Designing a minibinder against bacteriohemerythrin

The target is bacteriohemerythrin from Bacillota: MITWREEFRLGVEEIDKQHKRIFDIANEAYDLLKDEFHLDKYDRIVDIIKDLKNYAVYHFDYEENYMKSIGYRKLLSHKVLHDDFKEKINNIDLDKVDENQDEYIKEILNFVVDWIESHILKTDRLYAEKDLKT

The starting binder is: NPLSPAERKAREDRIAFADAQLAAAMYRSRMRDAIRNMGGEEARRKVEELMRRLAATLALYPELLQQ

Computed backbone of the complex, before any changes:
Amino acid sequence: MITWREEFRLGVEEIDKQHKRIFDIANEAYDLLKDEFHLDKYDRIVDIIKDLKNYAVYHFDYEENYMKSIGYRKLLSHKVLHDDFKEKINNIDLDKVDENQDEYIKEILNFVVDWIESHILKTDRLYAEKDLKT
Amino acid sequence: NPLSPAERKAREDRIAFADAQLAAAMYRSRMRDAIRNMGGEEARRKVEELMRRLAATLALYPELLQQ
């Protein structure tokens, strides 16, 4: 589970909003996984993971267009990282998301959250800080 | 030391070219991984997709076609 921290803020309002949305979607799945008494939680978790996959693709496309619009010089290598992640989330085996696979579900969610957090702090920051003093 | 407009453009162009080289190298690495680690039809589809992305990158910087 991840709580939004101010160090994630890039200062590009729509991108910050989308980053928060990714974390909110992931946290919904974490909350359901902890719910011992939700009888249909695994079907709902599958739906949430599908939402997360679709939103991540939407978000990366938005972000790449933003980088293009501001003339960011490292867009091409940044896009390769997005492509790598999109492939990994597209290859998630949703047939394994059931009541016997809580550890698999945790691994999926941890992978997504850790990747997005690191990407924001190390890679996305570079296009948002382009006007730092030189 | 602020750079002149011409010097800034030259630096930015060098950065963009180096980034295109990096992106091309990354795609080539993924192609080698696919050939090494995937089955025949799966590897073929993956390599074809990566080649399309590589081609798009090289089209922006034709100098990279000589590598």

Every structure and every change in binding described here is predicted by computation, not measured.

1. Would swapping the starting binder, our first parent, for Asp19Ala + Met26Ser improve predicted binding? Result: No, a large setback. In the parent's first helix, Asp19 rests against target Lys74 and hydrogen-bonds to Ser77 and the backbone of Leu76 and Ser77, while binder Met26 covers target Ser77, Val80 and Leu81. With both shortened, the design has no reliable pose. Either loss could be responsible.

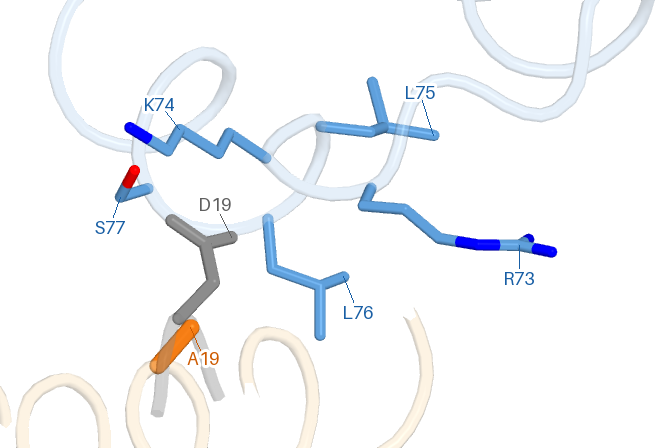
Asp19Ala laid onto the parent's pose near target Arg73 to Ser77, with the old side chain gray, the new one orange and target residues blue. Here and below, any dashes link polar atoms that lie close in one sampled model; the text follows the consensus of the predictions, so the two can differ.

2. Does Met38Glu compromise predicted binding? Result: It doesn't; it strengthens it. Met38, in a binder loop, only grazes target Glu87, and the glutamate makes no lasting contact. Elsewhere, binder Arg45 gains a salt bridge to Glu87, although binder Glu42 brings a like charge close to it. The benefit may therefore be indirect. This design becomes the parent.

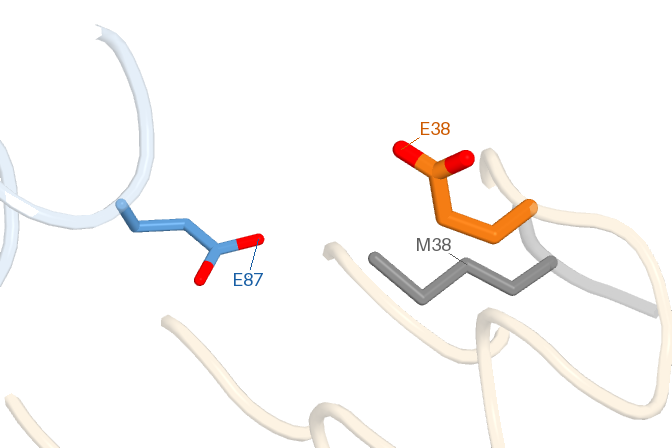
Met38Glu with target Glu87.

3. Is Ala16Leu + Arg28Leu predicted to be better, worse or a tie? Result: Better. In the first helix, Ala16 sits against target Arg73, whereas leucine brushes both Arg73 and Leu76; position 28 has no steady contact in either form. Binder Thr57 now meets target Leu76 and Lys79, and binder Arg53 takes over the bridge to target Glu87, which is no longer close to binder Glu42. We cannot credit either replacement alone, and both carry forward.

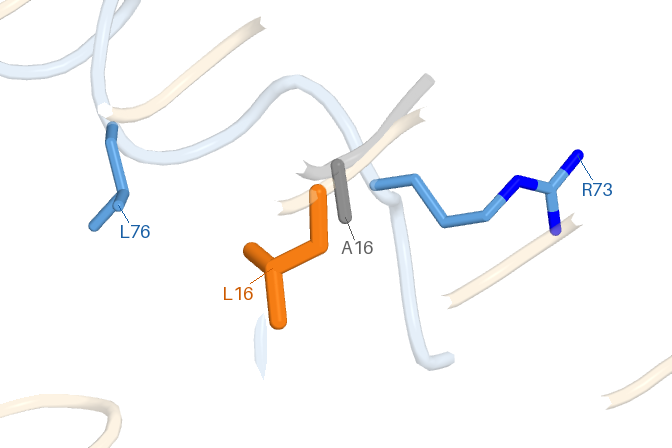
Ala16Leu with target Arg73 and Leu76.

4. Would trading the parent for Ile15Met + Asp19Tyr improve modelled binding? Result: No, a severe setback. The parent's Ile15 lies against target Arg73 and Lys74, one helical turn from binder Asp19. The new design cannot be placed with confidence. A bulky tyrosine probably cannot reproduce aspartate's hydrogen bonds to the target backbone, though the methionine may share the blame.

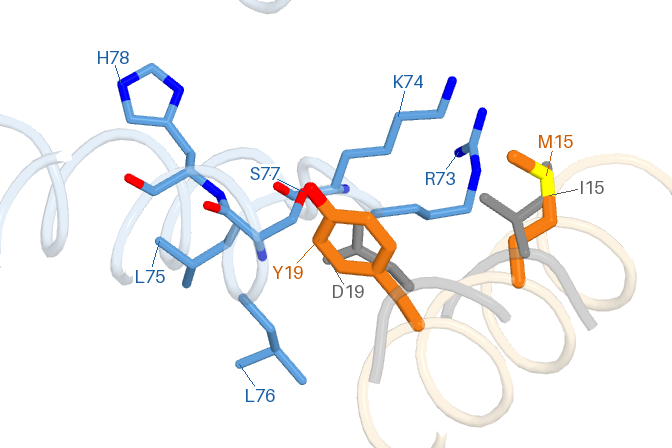
Ile15Met + Asp19Tyr laid onto the parent's pose, with target Arg73 to His78.

5. Is Leu60Gln expected to compromise binding? Result: Yes, predicted binding is weakened. Leu60, in the second helix, nestles against target Leu75 and Leu76 and makes a backbone hydrogen bond to Lys68. Glutamine only skims Lys68 and Lys79. Although binder Tyr61 picks up target Leu75, this single replacement suggests that the target's leucine patch prefers a nonpolar partner at position 60.

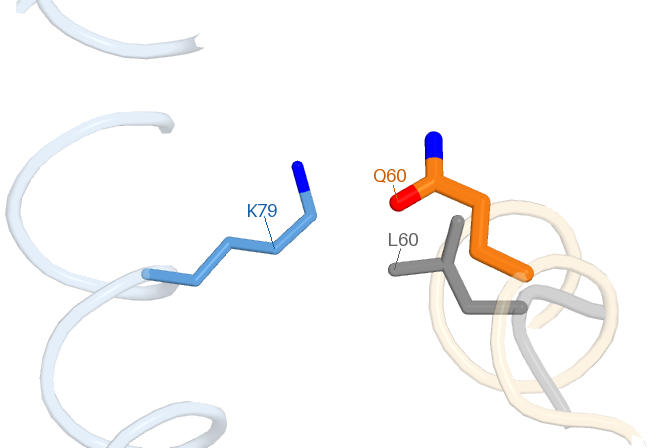
Leu60Gln near target Lys79, with the parent laid onto the new pose.

6. Which label fits the prediction for Ser4Thr + Leu60Glu: better, worse or tie? Result: Worse. Binder position 4, in a loop, has no stable contact before or after. Glu60 gives up the packing on target Leu75 and Leu76 and scarcely reaches Lys68. A new salt bridge from binder Glu63 to target Arg73 does not rescue the design, and lost nonpolar contact again seems the likely cost.

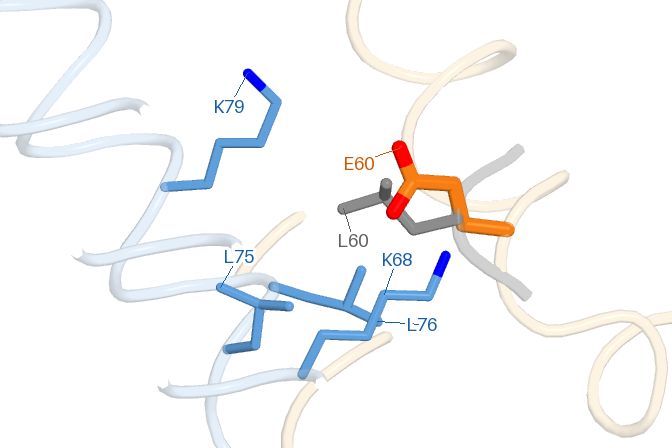
Leu60Glu with target Lys68, Leu75, Leu76 and Lys79.

7. Would Asp19Pro give us a better predicted binder than the parent? Result: No, a far poorer one. No dependable pose emerges. Proline has no carboxylate to accept hydrogen bonds around target Leu76 and Ser77, and it also tends to disrupt helices, so this design cannot separate lost bonding from damage to the binder's first helix.

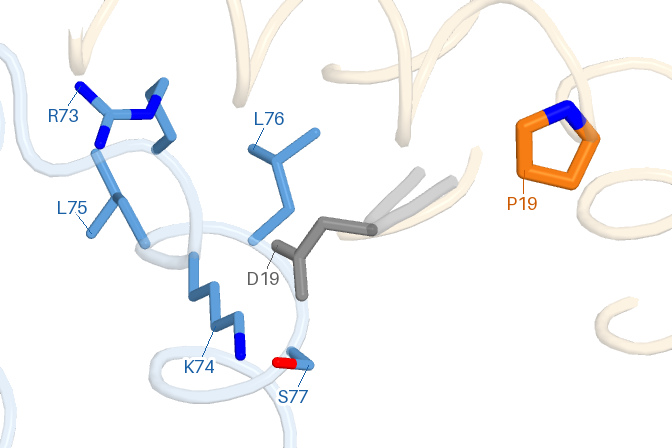
Asp19Pro laid onto the parent's pose, with target Arg73 to Ser77.

8. Does Ala20Phe + Thr57His compromise computed binding? Result: Yes, it does. Phe20, in the first helix, turns a light touch on target Leu76 into full packing. His57, in the second, keeps threonine's contacts with target Leu76 and Lys79 and adds a hydrogen bond to the Leu76 backbone. Meanwhile target Leu75 passes from binder Leu60 to Tyr61. These contacts do not readily explain the decline: added contact need not mean a better design.

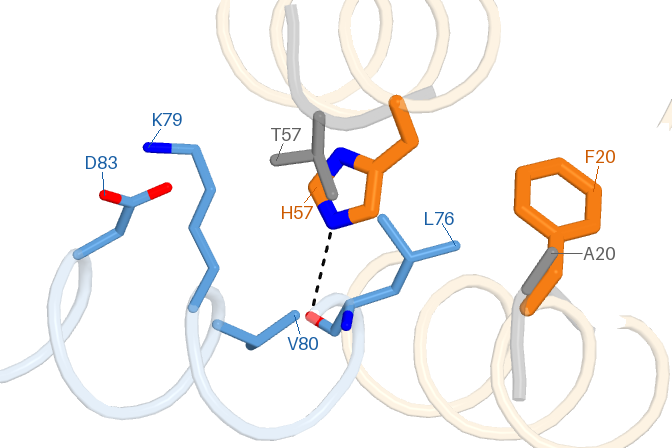
Ala20Phe + Thr57His with target Leu76, Lys79, Val80 and Asp83.

9. Better, worse or tie: what is the prediction for Asp19Met? Result: Far worse. The design finds no convincing position on the target. Methionine is comfortable in helices and is the only replacement here, so the likeliest cause is the loss of aspartate itself, whose short, charged side chain suits the backbone amides and hydroxyl around target Leu76 and Ser77.

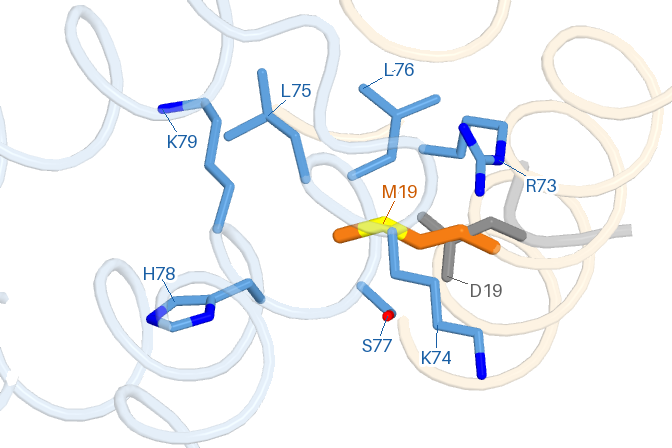
Asp19Met laid onto the parent's pose, with target Arg73 to Lys79.

10. Would exchanging the parent for Thr57Asp + Tyr61Asp improve predicted binding? Result: No, a major setback. Both original residues reach target Leu76 from the second helix, with Thr57 also meeting target Lys79 and Tyr61 target Lys68. Acids might seem good partners for those lysines, but no trustworthy pose results. Crowding charges around a leucine plausibly costs more than any attraction repays.

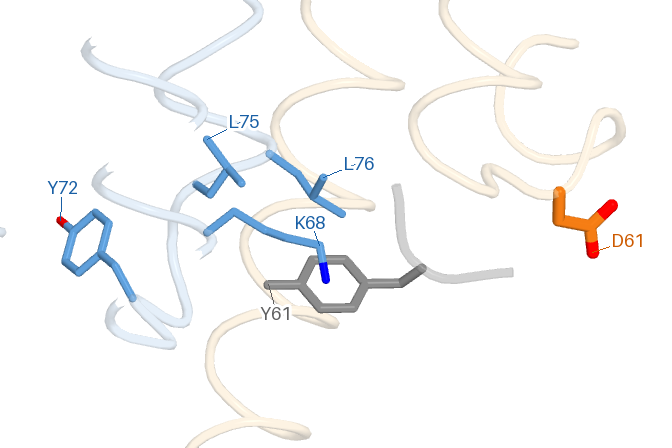
Tyr61Asp laid onto the parent's pose, with target Lys68, Tyr72, Leu75 and Leu76.

11. Does modelled binding suffer with Asp19Thr + Ala23Asn? Result: Yes, greatly. In the parent, Ala23 fits against target Leu76, one turn along from Asp19, while the new design's placement is uncertain. Threonine can hydrogen-bond but lacks aspartate's charge, and asparagine brings a larger, polar group to a nonpolar contact. Either could undermine the fit.

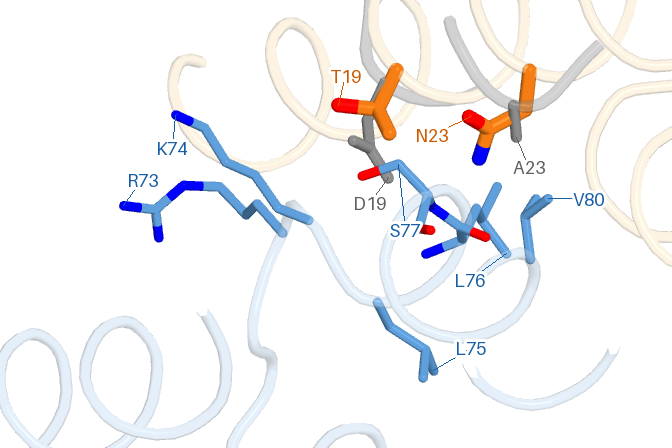
Asp19Thr + Ala23Asn laid onto the parent's pose, with target Arg73 to Ser77 and Val80.

12. How should we tag the prediction for Ala24Val + Glu63Gln: better, worse or tie? Result: Better. Position 24, in the first helix, makes no steady contact either way. In the second, Gln63 hydrogen-bonds to target Lys68, where glutamate has no regular partner. Binder Arg53 moves its salt bridge to target Asp83 and binder Arg45 regains target Glu87, while binder Leu60 and Tyr61 release Lys68. The new bond may help, but its effect is not isolated. Both replacements enter the parent.

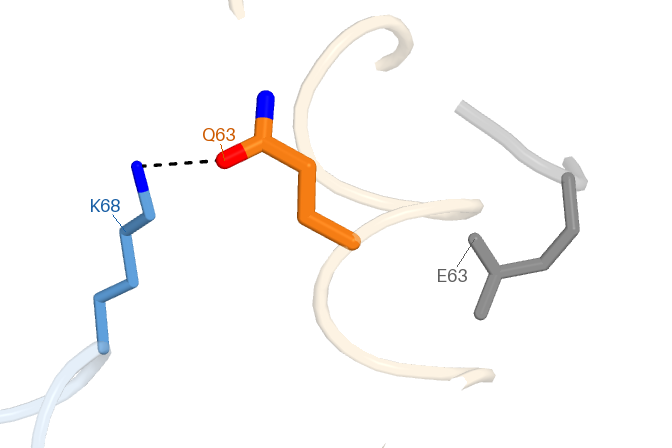
Glu63Gln near target Lys68, with the previous parent laid onto the new pose.

13. Would moving from this parent to Thr57Asp + Gln63Trp improve expected binding? Result: No, a setback. Asp57 forms a salt bridge with target Lys79, but leaves Leu76 and sits near the like charge of Asp83. Trp63 loses glutamine's hydrogen bond to target Lys68 and finds no substitute. Binder Tyr27 also loses its bond to target Asp83. Together, the losses appear to outweigh the gains.

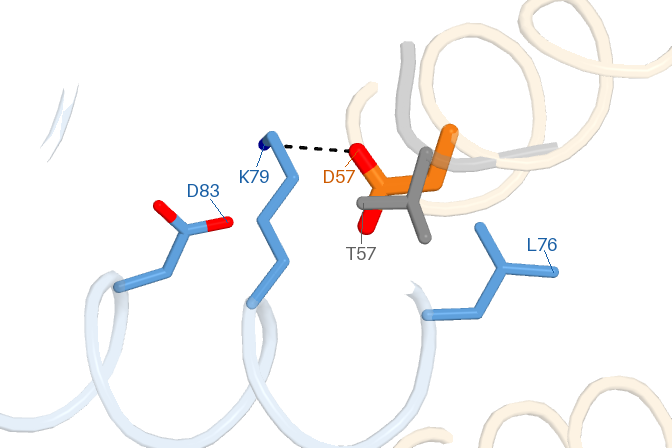
Thr57Asp with target Leu76, Lys79 and Asp83.

14. Is predicted binding compromised by Lys46Asn + Thr57Phe? Result: Yes, severely. In the second helix, Asn46 drops lysine's faint contacts with target Glu87 and Asn91, while Phe57 keeps target Leu76 but loses Lys79. The binder shifts, and its Asp19 no longer packs against target Ser77. The large ring may force that movement, though we cannot clear Lys46Asn.

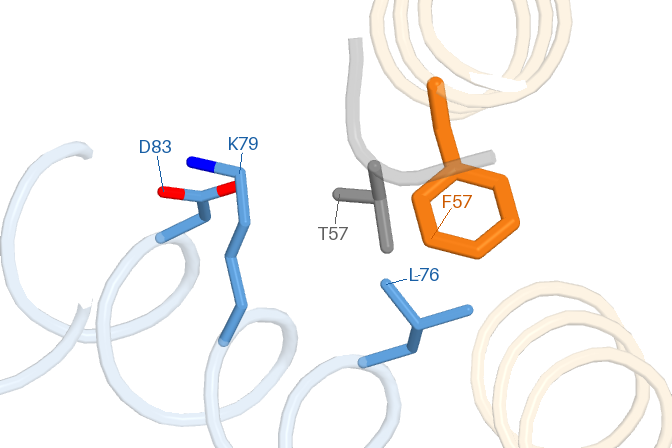
Thr57Phe with target Leu76, Lys79 and Asp83.

15. Does Leu60Glu + Leu64Gln come out better, worse or tied in the prediction? Result: Worse. Glu60 trades leucine's packing on target Leu75 and Lys79 for contact with Leu76 and a salt bridge to Lys68. One turn along, Gln64 keeps a backbone hydrogen bond to target Arg73 but loses leucine's fit against Lys68, Gly71 and Leu75. Neither position now covers Leu75, and the salt bridge seems a poor substitute.

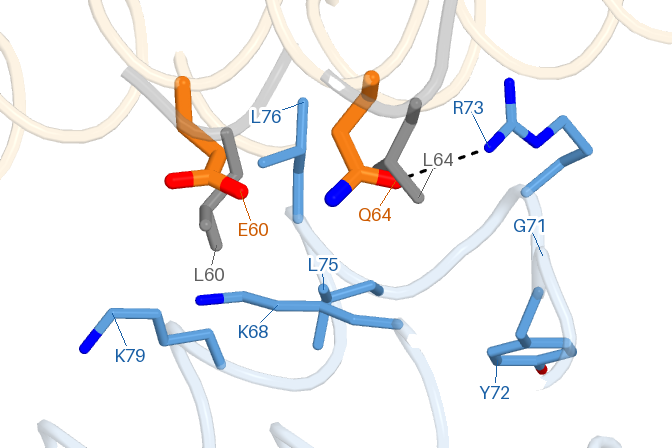
Leu60Glu + Leu64Gln with target Lys68, Gly71, Arg73, Leu75, Leu76 and Lys79.

16. Would adopting Ala23His + Leu64Gln improve on the parent's predicted binding? Result: No, a large setback. The parent's Ala23 touches target Leu76 and its Leu64 lies against target Lys68, Gly71 and Leu75; the new design has no credible pose. Since design 15 keeps a pose with Gln64, suspicion falls on histidine crowding the space beside Leu76, though it is not tested alone.

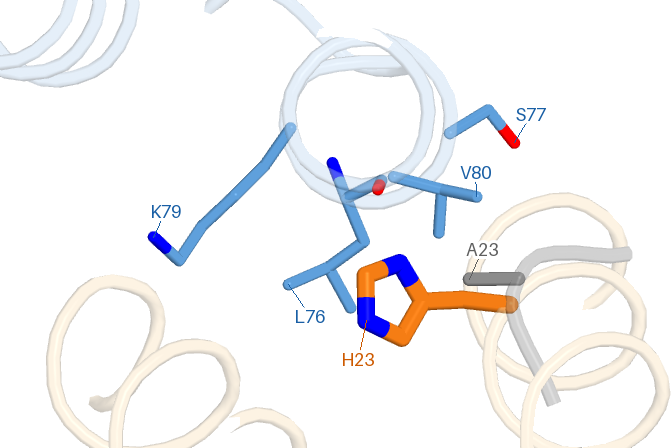
Ala23His laid onto the parent's pose, with target Leu76, Ser77, Lys79 and Val80.

The best overall is design 12, which carries Ala16Leu + Ala24Val + Arg28Leu + Met38Glu + Glu63Gln and is predicted to bind far better than the start, with a confidently modelled interface.

Its sequence is: NPLSPAERKAREDRILFADAQLAVAMYLSRMRDAIRNEGGEEARRKVEELMRRLAATLALYPQLLQQ

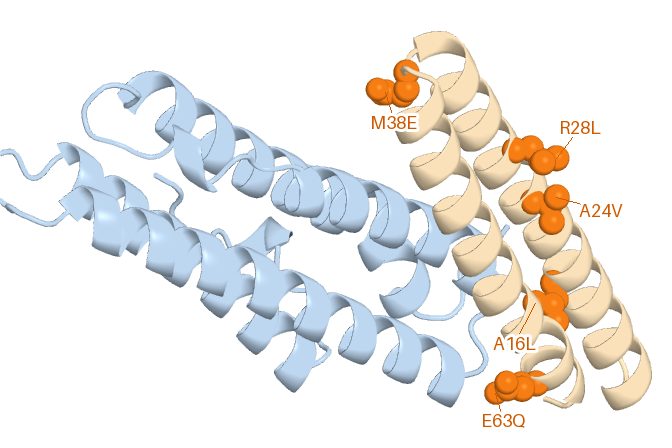
The final complex, with the target pale blue, the binder pale orange and side chains that differ from the start as orange spheres.

What, then, does this target want? The predictions most clearly favor aspartate at binder position 19, hydrogen-bonded around target Leu76 and Ser77; every design that replaces it fares far worse. They also favor nonpolar cover for target Leu75 and Leu76, supplied by binder Leu60, Tyr61 and Leu64 and the compact Ala23 and Thr57, although only Leu60 among these is tested alone. On either side of Asp19, binder Ile15 and Leu16 lie against target Arg73, and binder Met26 against target Val80 and Leu81.

Around this core, the favored design offers polar partners: binder Gln63 for target Lys68, binder Tyr27 and Arg53 for target Asp83, and binder Arg30 and Arg45 for target Asp84 and Glu87 respectively. The predictions argue against losing Asp19 or putting polar side chains at position 60. Less certainly, because the replacements come in pairs, they also discourage bulk at 23 or 57, acids at 57 or 61 and glutamine at 64.